# Swapping residues on a minibinder for a GIY-YIG domain protein

The target is a bacterial GIY-YIG domain-containing protein.

Target sequence: MKYIYFLQSRKYNKYIYVGLTNNLKRRFSEHNSDKSKLSTAPYRPFTLIGYIALKVESKARELEQYFKSGSGRAFLKKRILPGEAQRA

Starting binder: QLLARGGPVTITVDRRTGEVVVAVGDDPEALRRLAAERAENADLLPPAPDAPVSDEELARWREDARAYRDEVARRVGDEPFVIVVNPLAFRRQ

The predicted pose of the binder on its target:
């Protein structure tokens, strides 16, 4: 199973991280670990605000790339991020 | 208006947890596996809100769930998928 997941920093609420994993629980724990070596470490701790689950890896990679793109981030900002954009 | 692709669509909104679930597909084994994985990951989601969600907030979440479904379906075609979001995660603070 593949998961495209969305993390929001509790410290910097405009920071949204998009990732892809085959083990959502382990990866989320890694992002929140004091010993995190991930690029997200300075923005800890994180809330899991959502994910997409599907079986086919090539489709999951397409979704990850989309949500990391300018168009995908604009969609996330409109629908997920706090503030006026979500309430418009 | 051309919303559903690749089979049946279910949108569920849980007022107690704030969880919005979109399930798309007609493969019973795939949907059963996706449901089992969702149950296994349920404790990763934010805790239930202290206050009830208004009918207006629920309507907005359903609209957002449909937009999510459409955006994902455009890219995965007939592949079964589940979207899980918790819009109350933004409001827990």
């Amino acid at each position: 199973m593949k998961y495209i997941y969305f993390l929001q920093s509790r410290k910097y609420n405009k920071y949204i991280y998009v990732g892809l994993t085959n083990n959502l629980k382990r990866r989320f724990s890694e992002h929140n670990s004091d010993k995190s070596k991930l690029s997200t470490a300075p923005y800890r701790p994180f809330t899991l605000i959502g994910y997409i689950a599907l079986k086919v890896e090539s489709k999951a990679r397409e979704l990850e790339q989309y949500f990391k793109s300018g168009s995908g981030r604009a969609f996330l900002k409109k629908r997920i991020l706090p503030g006026e954009a979500q309430r418009a | 208006q051309l919303l559903a692709r690749g089979g049946p669509v279910t949108i569920t909104v849980d007022r107690r947890t704030g969880e919005v679930v979109v399930a798309v597909g007609d493969d019973p084994e795939a949907l059963r596996r996706l449901a089992a994985e969702r149950a296994e990951n349920a404790d990763l989601l934010p805790p239930a809100p202290d206050a009830p969600v208004s009918d207006e907030e629920l309507a907005r979440w359903r609209e957002d769930a449909r937009a999510y479904r459409d955006e994902v379906a455009r890219r995965v075609g007939d592949e079964p998928f589940v979207i899980v979001v918790n819009p109350l995660a933004f409001r827990r603070q």

All structures and binding outcomes here are computed predictions, and none has been measured.

## The binder's third strand and helices

Round 1: What does D64Q/I83W/N86L do to the starting binder?

Result: It is expected to be a much weaker binder. Gln64 loses the salt bridge to target Arg79, while strand residue Trp83 reaches beyond target Ile52 to Phe6, Phe67 and Ile80. Leu86 keeps its backbone hydrogen bond. Lost charge pairing or crowding could be responsible.

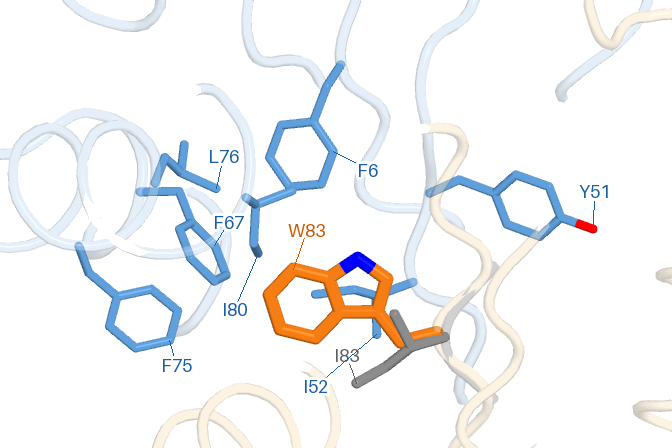
I83W beside target Ile52, Phe67 and Ile80, with the old side chain gray, the new one orange and the target's residues blue. Each close-up shows one of several predicted models, with close polar atoms joined by dashes; some don't hold up in repeat predictions, and the text doesn't count them.

Round 2: How does R38N, in the first helix, fare?

Result: Predicted binding is about the same. Arg38 only grazes target Tyr51, whereas Asn38 lies against it and forms a hydrogen bond. That bond may merely replace one with water.

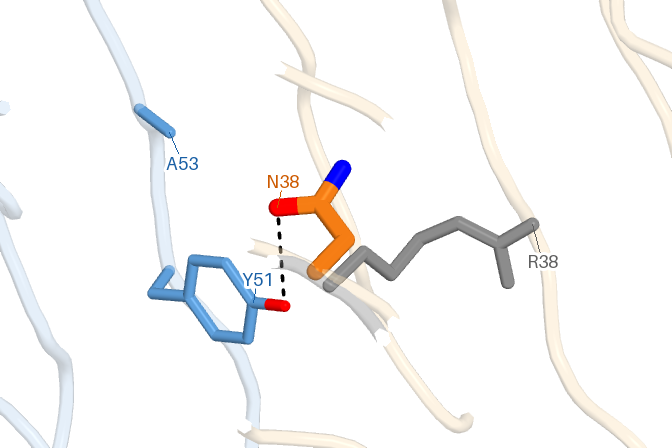
R38N near target Tyr51 and Ala53.

Round 3: What follows from R33A/A67E/F90W?

Result: Little change in affinity is expected. Glu67 forms a salt bridge with target Arg79 but leaves Phe75, and Ala33 draws away from target Met1. In the tail, Trp90 bonds to the backbone of target Ile80 but gives up Gln8 and Leu81. Gains and losses may cancel.

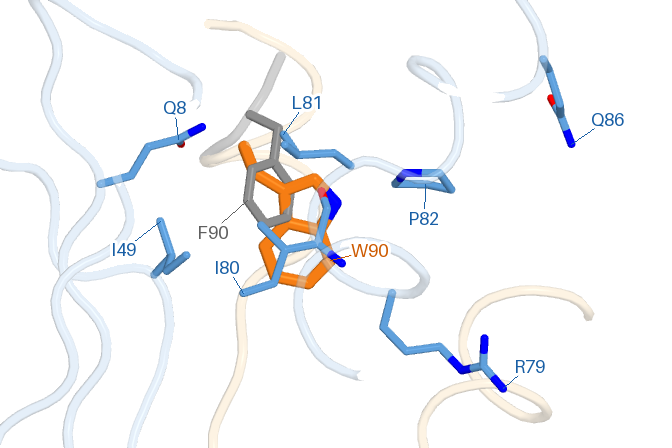
F90W among target Gln8, Ile49, Ile80 and Leu81.

Round 4: How does A67F/E71F/V85R compare?

Result: The predicted effect is negative. In the second helix, Phe71 touches target Phe67 but cannot hydrogen-bond to Tyr66 as Glu71 does, and the binder's Phe67 misses target Phe75. Arg85 bonds to the target backbone, yet binder Val72 loses target Leu63. The added rings may unseat the helix.

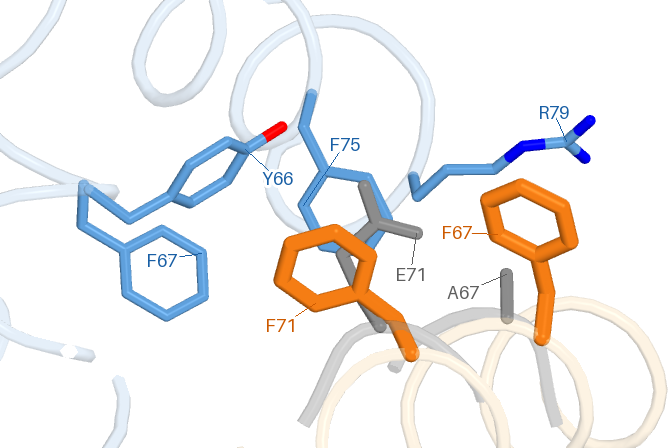
E71F and A67F beside target Tyr66, Phe67, Phe75 and Arg79.

Round 5: Does R38M/I83M/Q93I shift the ranking?

Result: It ranks about level with the starting binder. Flexible Met83 preserves the greasy contact with target Ile52, and positions 38 and 93 stay on the fringe of the interface.

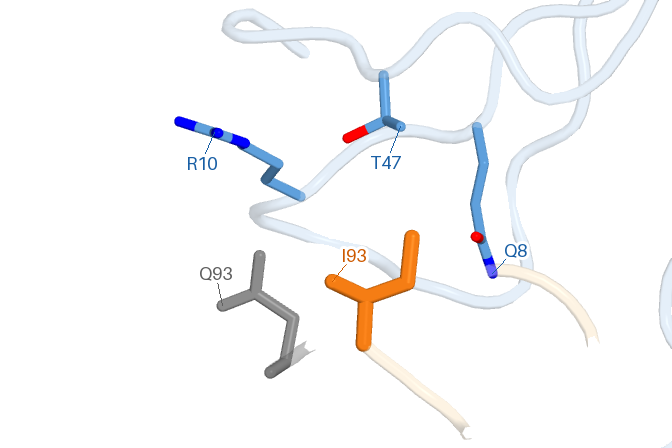
Q93I near target Gln8, Arg10 and Thr47.

## The hydrophobic face around target Ala53, Leu63 and Tyr66

Round 6: What happens with L34Q/P80L/F81A?

Result: The swaps are expected to reduce affinity. Leu34 covers target Met1 and Ala53, and polar Gln34 holds neither. Positions 80 and 81 only brush the target before and after, though replacing them could disturb the binder's own fold.

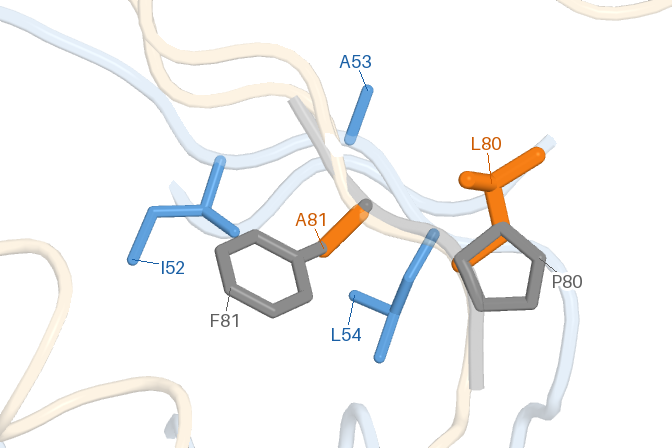
F81A and P80L next to target Ile52, Ala53 and Leu54.

Round 7: And with E40W/E71Y/V76Q?

Result: This is predicted to weaken binding sharply. Val76 nestles among target Leu54, Lys59 and Leu63, and Gln76 loses Leu63, perhaps because an amide suits this greasy spot poorly. Tyr71 gives up target Phe75 and the hydrogen bond to Tyr66. Trp40 adds contact with target Lys25, evidently without compensating.

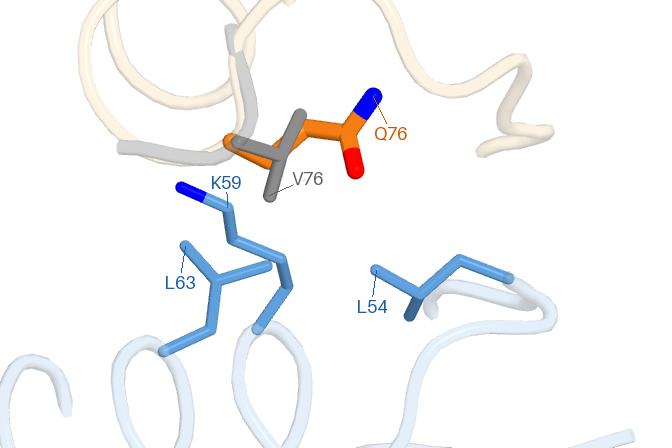
V76Q among target Leu54, Lys59 and Leu63.

Round 8: What does V85I do alone?

Result: The predicted effect is neutral. Even with an extra carbon, this strand residue only skims target Ile49 and Gly50.

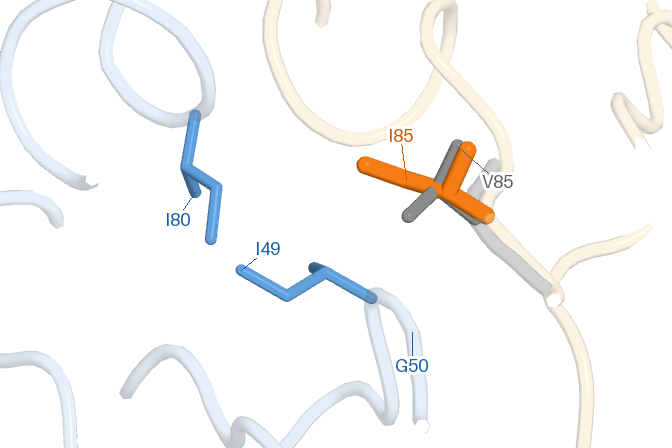
V85I near target Ile49, Gly50 and Ile80.

Round 9: What about E71I alone?

Result: Affinity is expected to hold steady. Ile71 drops the hydrogen bond to target Tyr66 but still lies against Tyr66 and Phe75. The bond therefore seems dispensable, and its loss is unlikely to explain rounds 4 and 7 by itself.

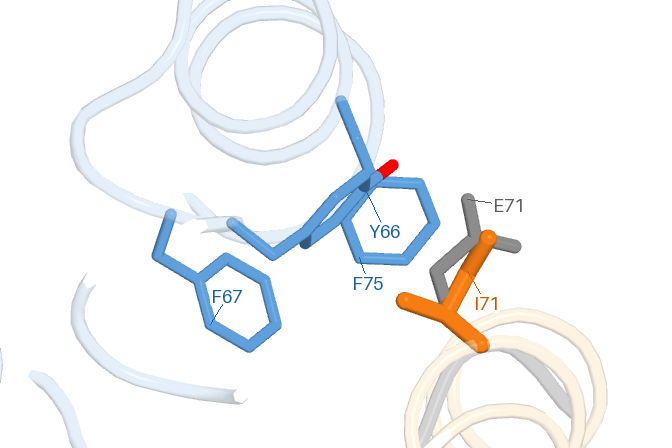
E71I beside target Tyr66, Phe67 and Phe75.

## The binder's tail and strand edge

Round 10: How does A67V/A89F/F90G fare?

Result: It ranks much the same. Gly90 surrenders the ring's contacts with target Gln8, Ile49, Ile80 and Leu81, but Phe89 now covers Gln8, Thr47 and Ile49, so one ring may stand in for the other. Val67 keeps alanine's contacts.

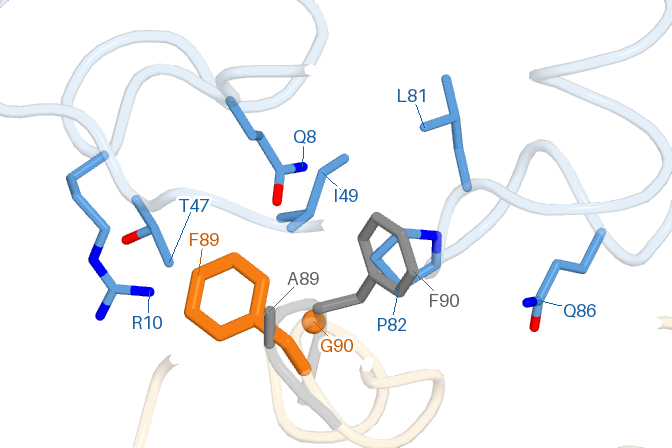
F90G and A89F near target Gln8, Thr47, Ile49 and Leu81.

Round 11: What comes of F90Y?

Result: It is predicted to strengthen binding and becomes the current lead. Tyr90 keeps target Gln8 and Leu81 and trades Ile49 and Ile80 for Pro82. Binder Arg91 and Gln93 gain backbone hydrogen bonds to target Gln8 and Asn13, and binder Glu63 pairs with target Arg79. The benefit may come from this resettling, since the hydroxyl shows no bond of its own.

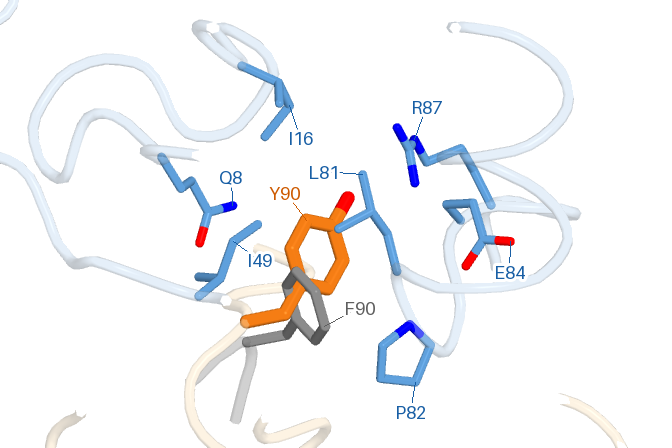
F90Y among target Gln8, Ile49, Leu81 and Pro82.

Round 12: Added to the current lead, what does E40L/E63M/V84I do?

Result: The variant is expected to be a weaker binder. Met63 forfeits the salt bridge to target Arg79, and position 40 loses its backbone hydrogen bond with target Lys25. Ile84 pairs with target Tyr51 just as valine does, which points toward the two lost glutamates.

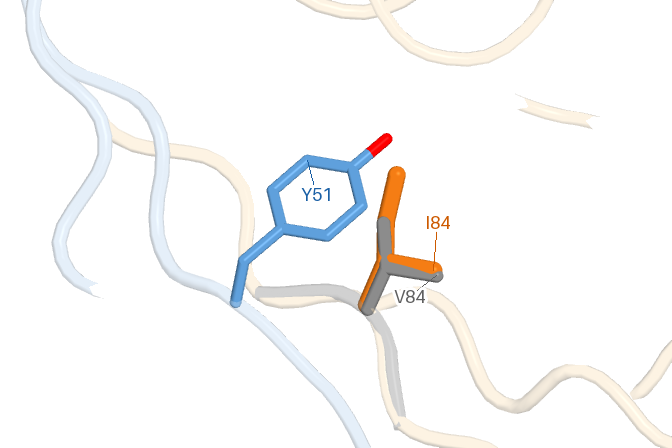
V84I against target Tyr51.

Round 13: How does R33E/Y68A/V82E compare?

Result: The combination is expected to enhance affinity and is carried forward as the current lead. Arg33 sits near the like charge of target Lys55, and Glu33 turns that repulsion into a salt bridge. Ala68 lets go of target Ile52 but keeps Phe75 and Ile80, while Glu82 retains the backbone bond to target Ala53. The charge reversal is a plausible cause, but it is not tested alone.

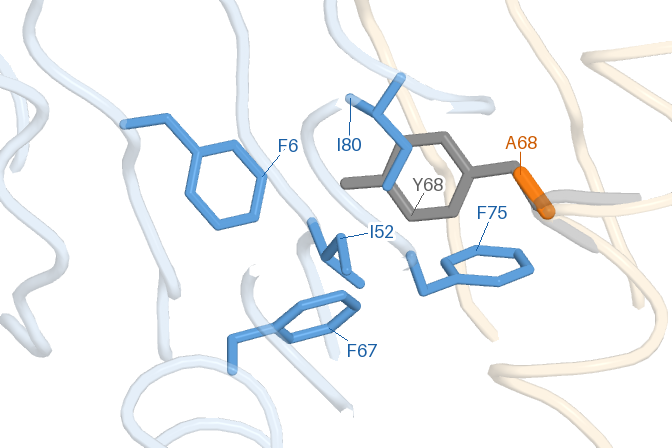
Y68A beside target Ile52, Phe67, Phe75 and Ile80.

Round 14: What is the effect of Y90L?

Result: Predicted affinity is essentially unchanged, so Tyr90 stays. Leu90 still meets target Gln8, Ile49 and Leu81, missing only Pro82. An aromatic ring does not appear essential here.

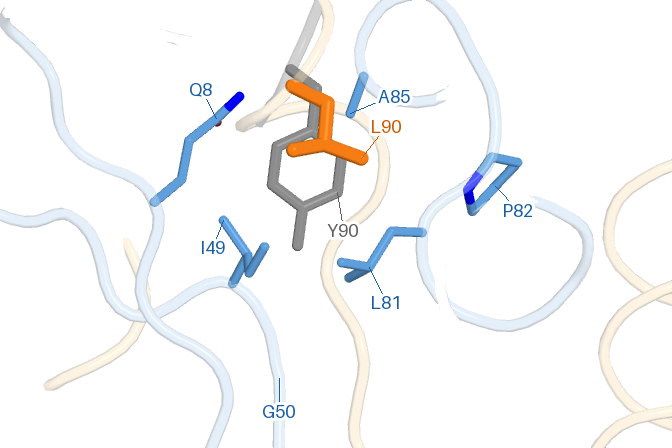
Y90L among target Gln8, Ile49, Leu81 and Pro82.

## The helices and their adjoining loops

Round 15: What does L44P/D64I/E82D bring?

Result: It ranks far worse. Leu44 fits against target Leu24, Lys25 and Leu48, and Pro44 loses them all. Proline also tends to break helices, which may be why nearby contacts disappear. Ile64 exchanges the salt bridge with target Arg79 for contact with Ile80, while Asp82 keeps its backbone bond.

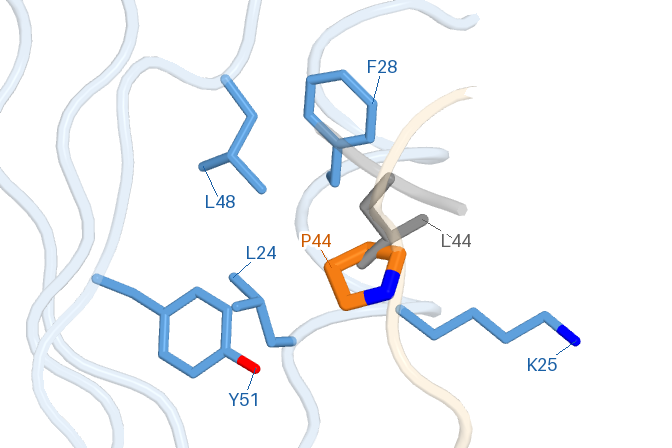
L44P near target Leu24, Lys25, Phe28 and Leu48.

Round 16: Where does R38Y/D64I/E71F land?

Result: The swaps are predicted to weaken binding. Tyr38 stays peripheral, and Ile64 again lacks the bridge to target Arg79. As in round 4, Phe71 reaches target Phe67 while binder Val72 loses target Leu63, hinting that the ring displaces the helix.

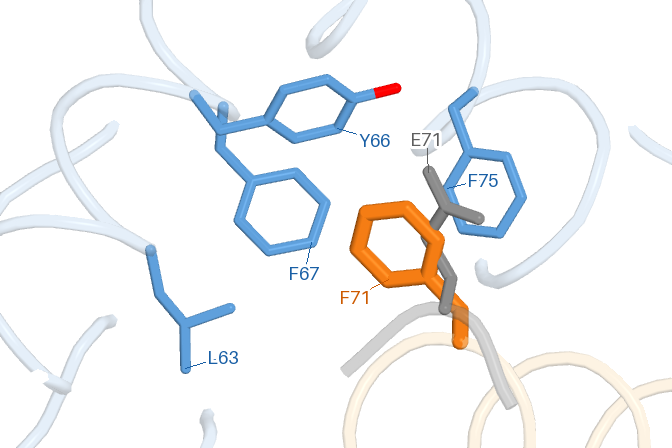
E71F beside target Leu63, Tyr66, Phe67 and Phe75.

Round 17: What about R38L/A68Y/V76Y?

Result: The predicted effect is strongly negative. Tyr76 abandons target Leu63 and bonds to the backbone of Lys55 and Val56, while binder Glu79 loses its hold on target Leu54 and Lys55. Leu38 hardly engages, and Tyr68 restores a residue that earlier leads carry. Overfilling position 76 is thus the likeliest cause.

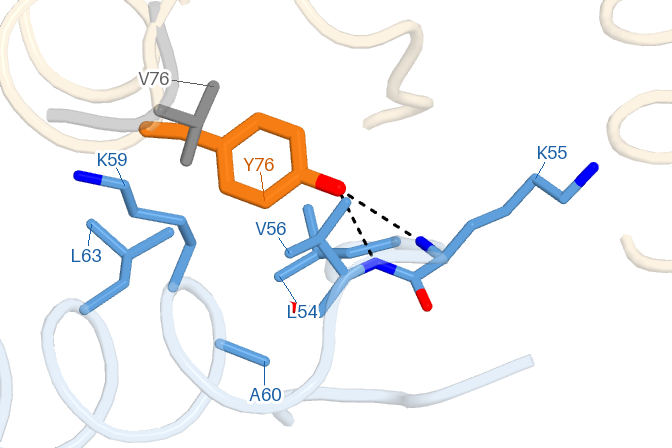
V76Y among target Leu54, Lys55, Val56, Lys59 and Leu63.

Round 18: How does A51P/W61Y/A89L fare?

Result: It is expected to be a stronger binder and takes over as the current lead. Ala89 makes no lasting contact in the previous lead, whereas Leu89 rests on target Thr47 and Ile49. Tyr61 just reaches target Arg87, which now pairs with binder Glu57. Pro51, away from the target, may stiffen its loop. No swap can be credited separately.

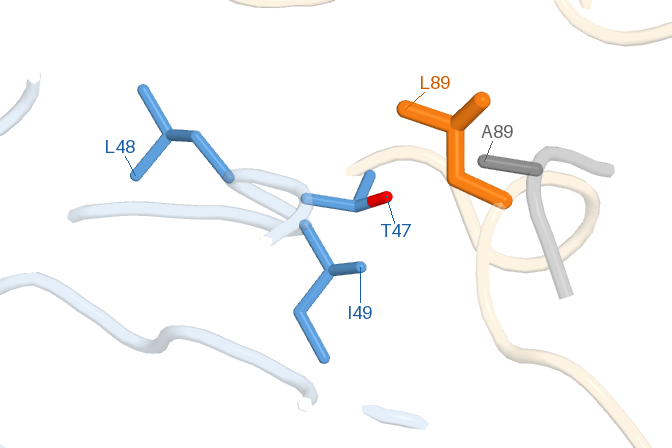
A89L next to target Thr47, Leu48 and Ile49.

Round 19: What follows from R38F/Y61R/R75L?

Result: A large drop in affinity is expected. Leu75 touches target Leu63 and Tyr66 as Arg75 does, and Phe38 stays marginal. Arg61 makes no lasting contact, and binder Glu57 loses its bridge to target Arg87, possibly through charge repulsion. The contacts only partly explain so large a loss.

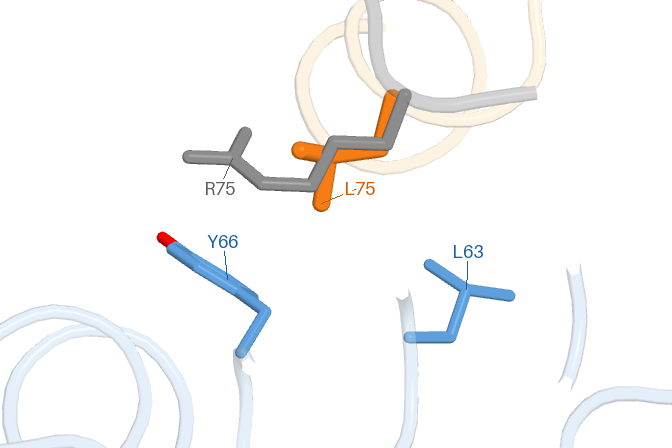
R75L beside target Leu63 and Tyr66.

## What this target wants from a binder

The best design comes from round 18. It carries R33E/A51P/W61Y/Y68A/V82E/A89L/F90Y and ranks far better than the start, with a confidently predicted interface.

Final binder: QLLARGGPVTITVDRRTGEVVVAVGDDPEALRELAAERAENADLLPPAPDPPVSDEELARYREDARAARDEVARRVGDEPFEIVVNPLLYRRQ

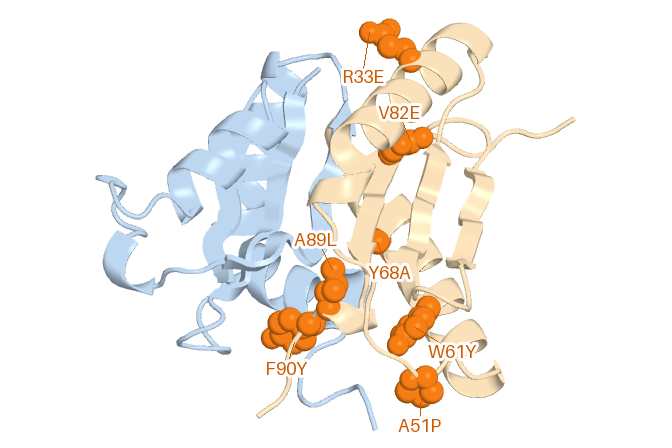
The final complex, with the target pale blue, the binder pale orange and the side chains that differ from the start as orange spheres.

The predictions favor a binder strand whose positions 82, 84 and 86 pair through their backbone with target Ala53, Tyr51 and Ile49. Around it they favor aliphatic side chains: Leu34 on target Met1 and Ala53, Leu44 on Leu24 and Leu48, Val72 and Val76 at Leu63, and isoleucine or methionine at 83 against Ile52. In the tail, they favor Leu89 over target Thr47 and Ile49, with tyrosine or leucine at 90.

Acidic binder residues are favored opposite the target's positive charges: Glu33 at Lys55, Glu57 at Arg87, and Glu63 and Asp64 at Arg79.

The predictions argue against removing the acids at 63 and 64, putting proline at 44 or glutamine at 34, placing aromatic rings at 71 or 83, and giving 76 a polar or bulky side chain. These warnings all come from combined swaps, so each is an inference.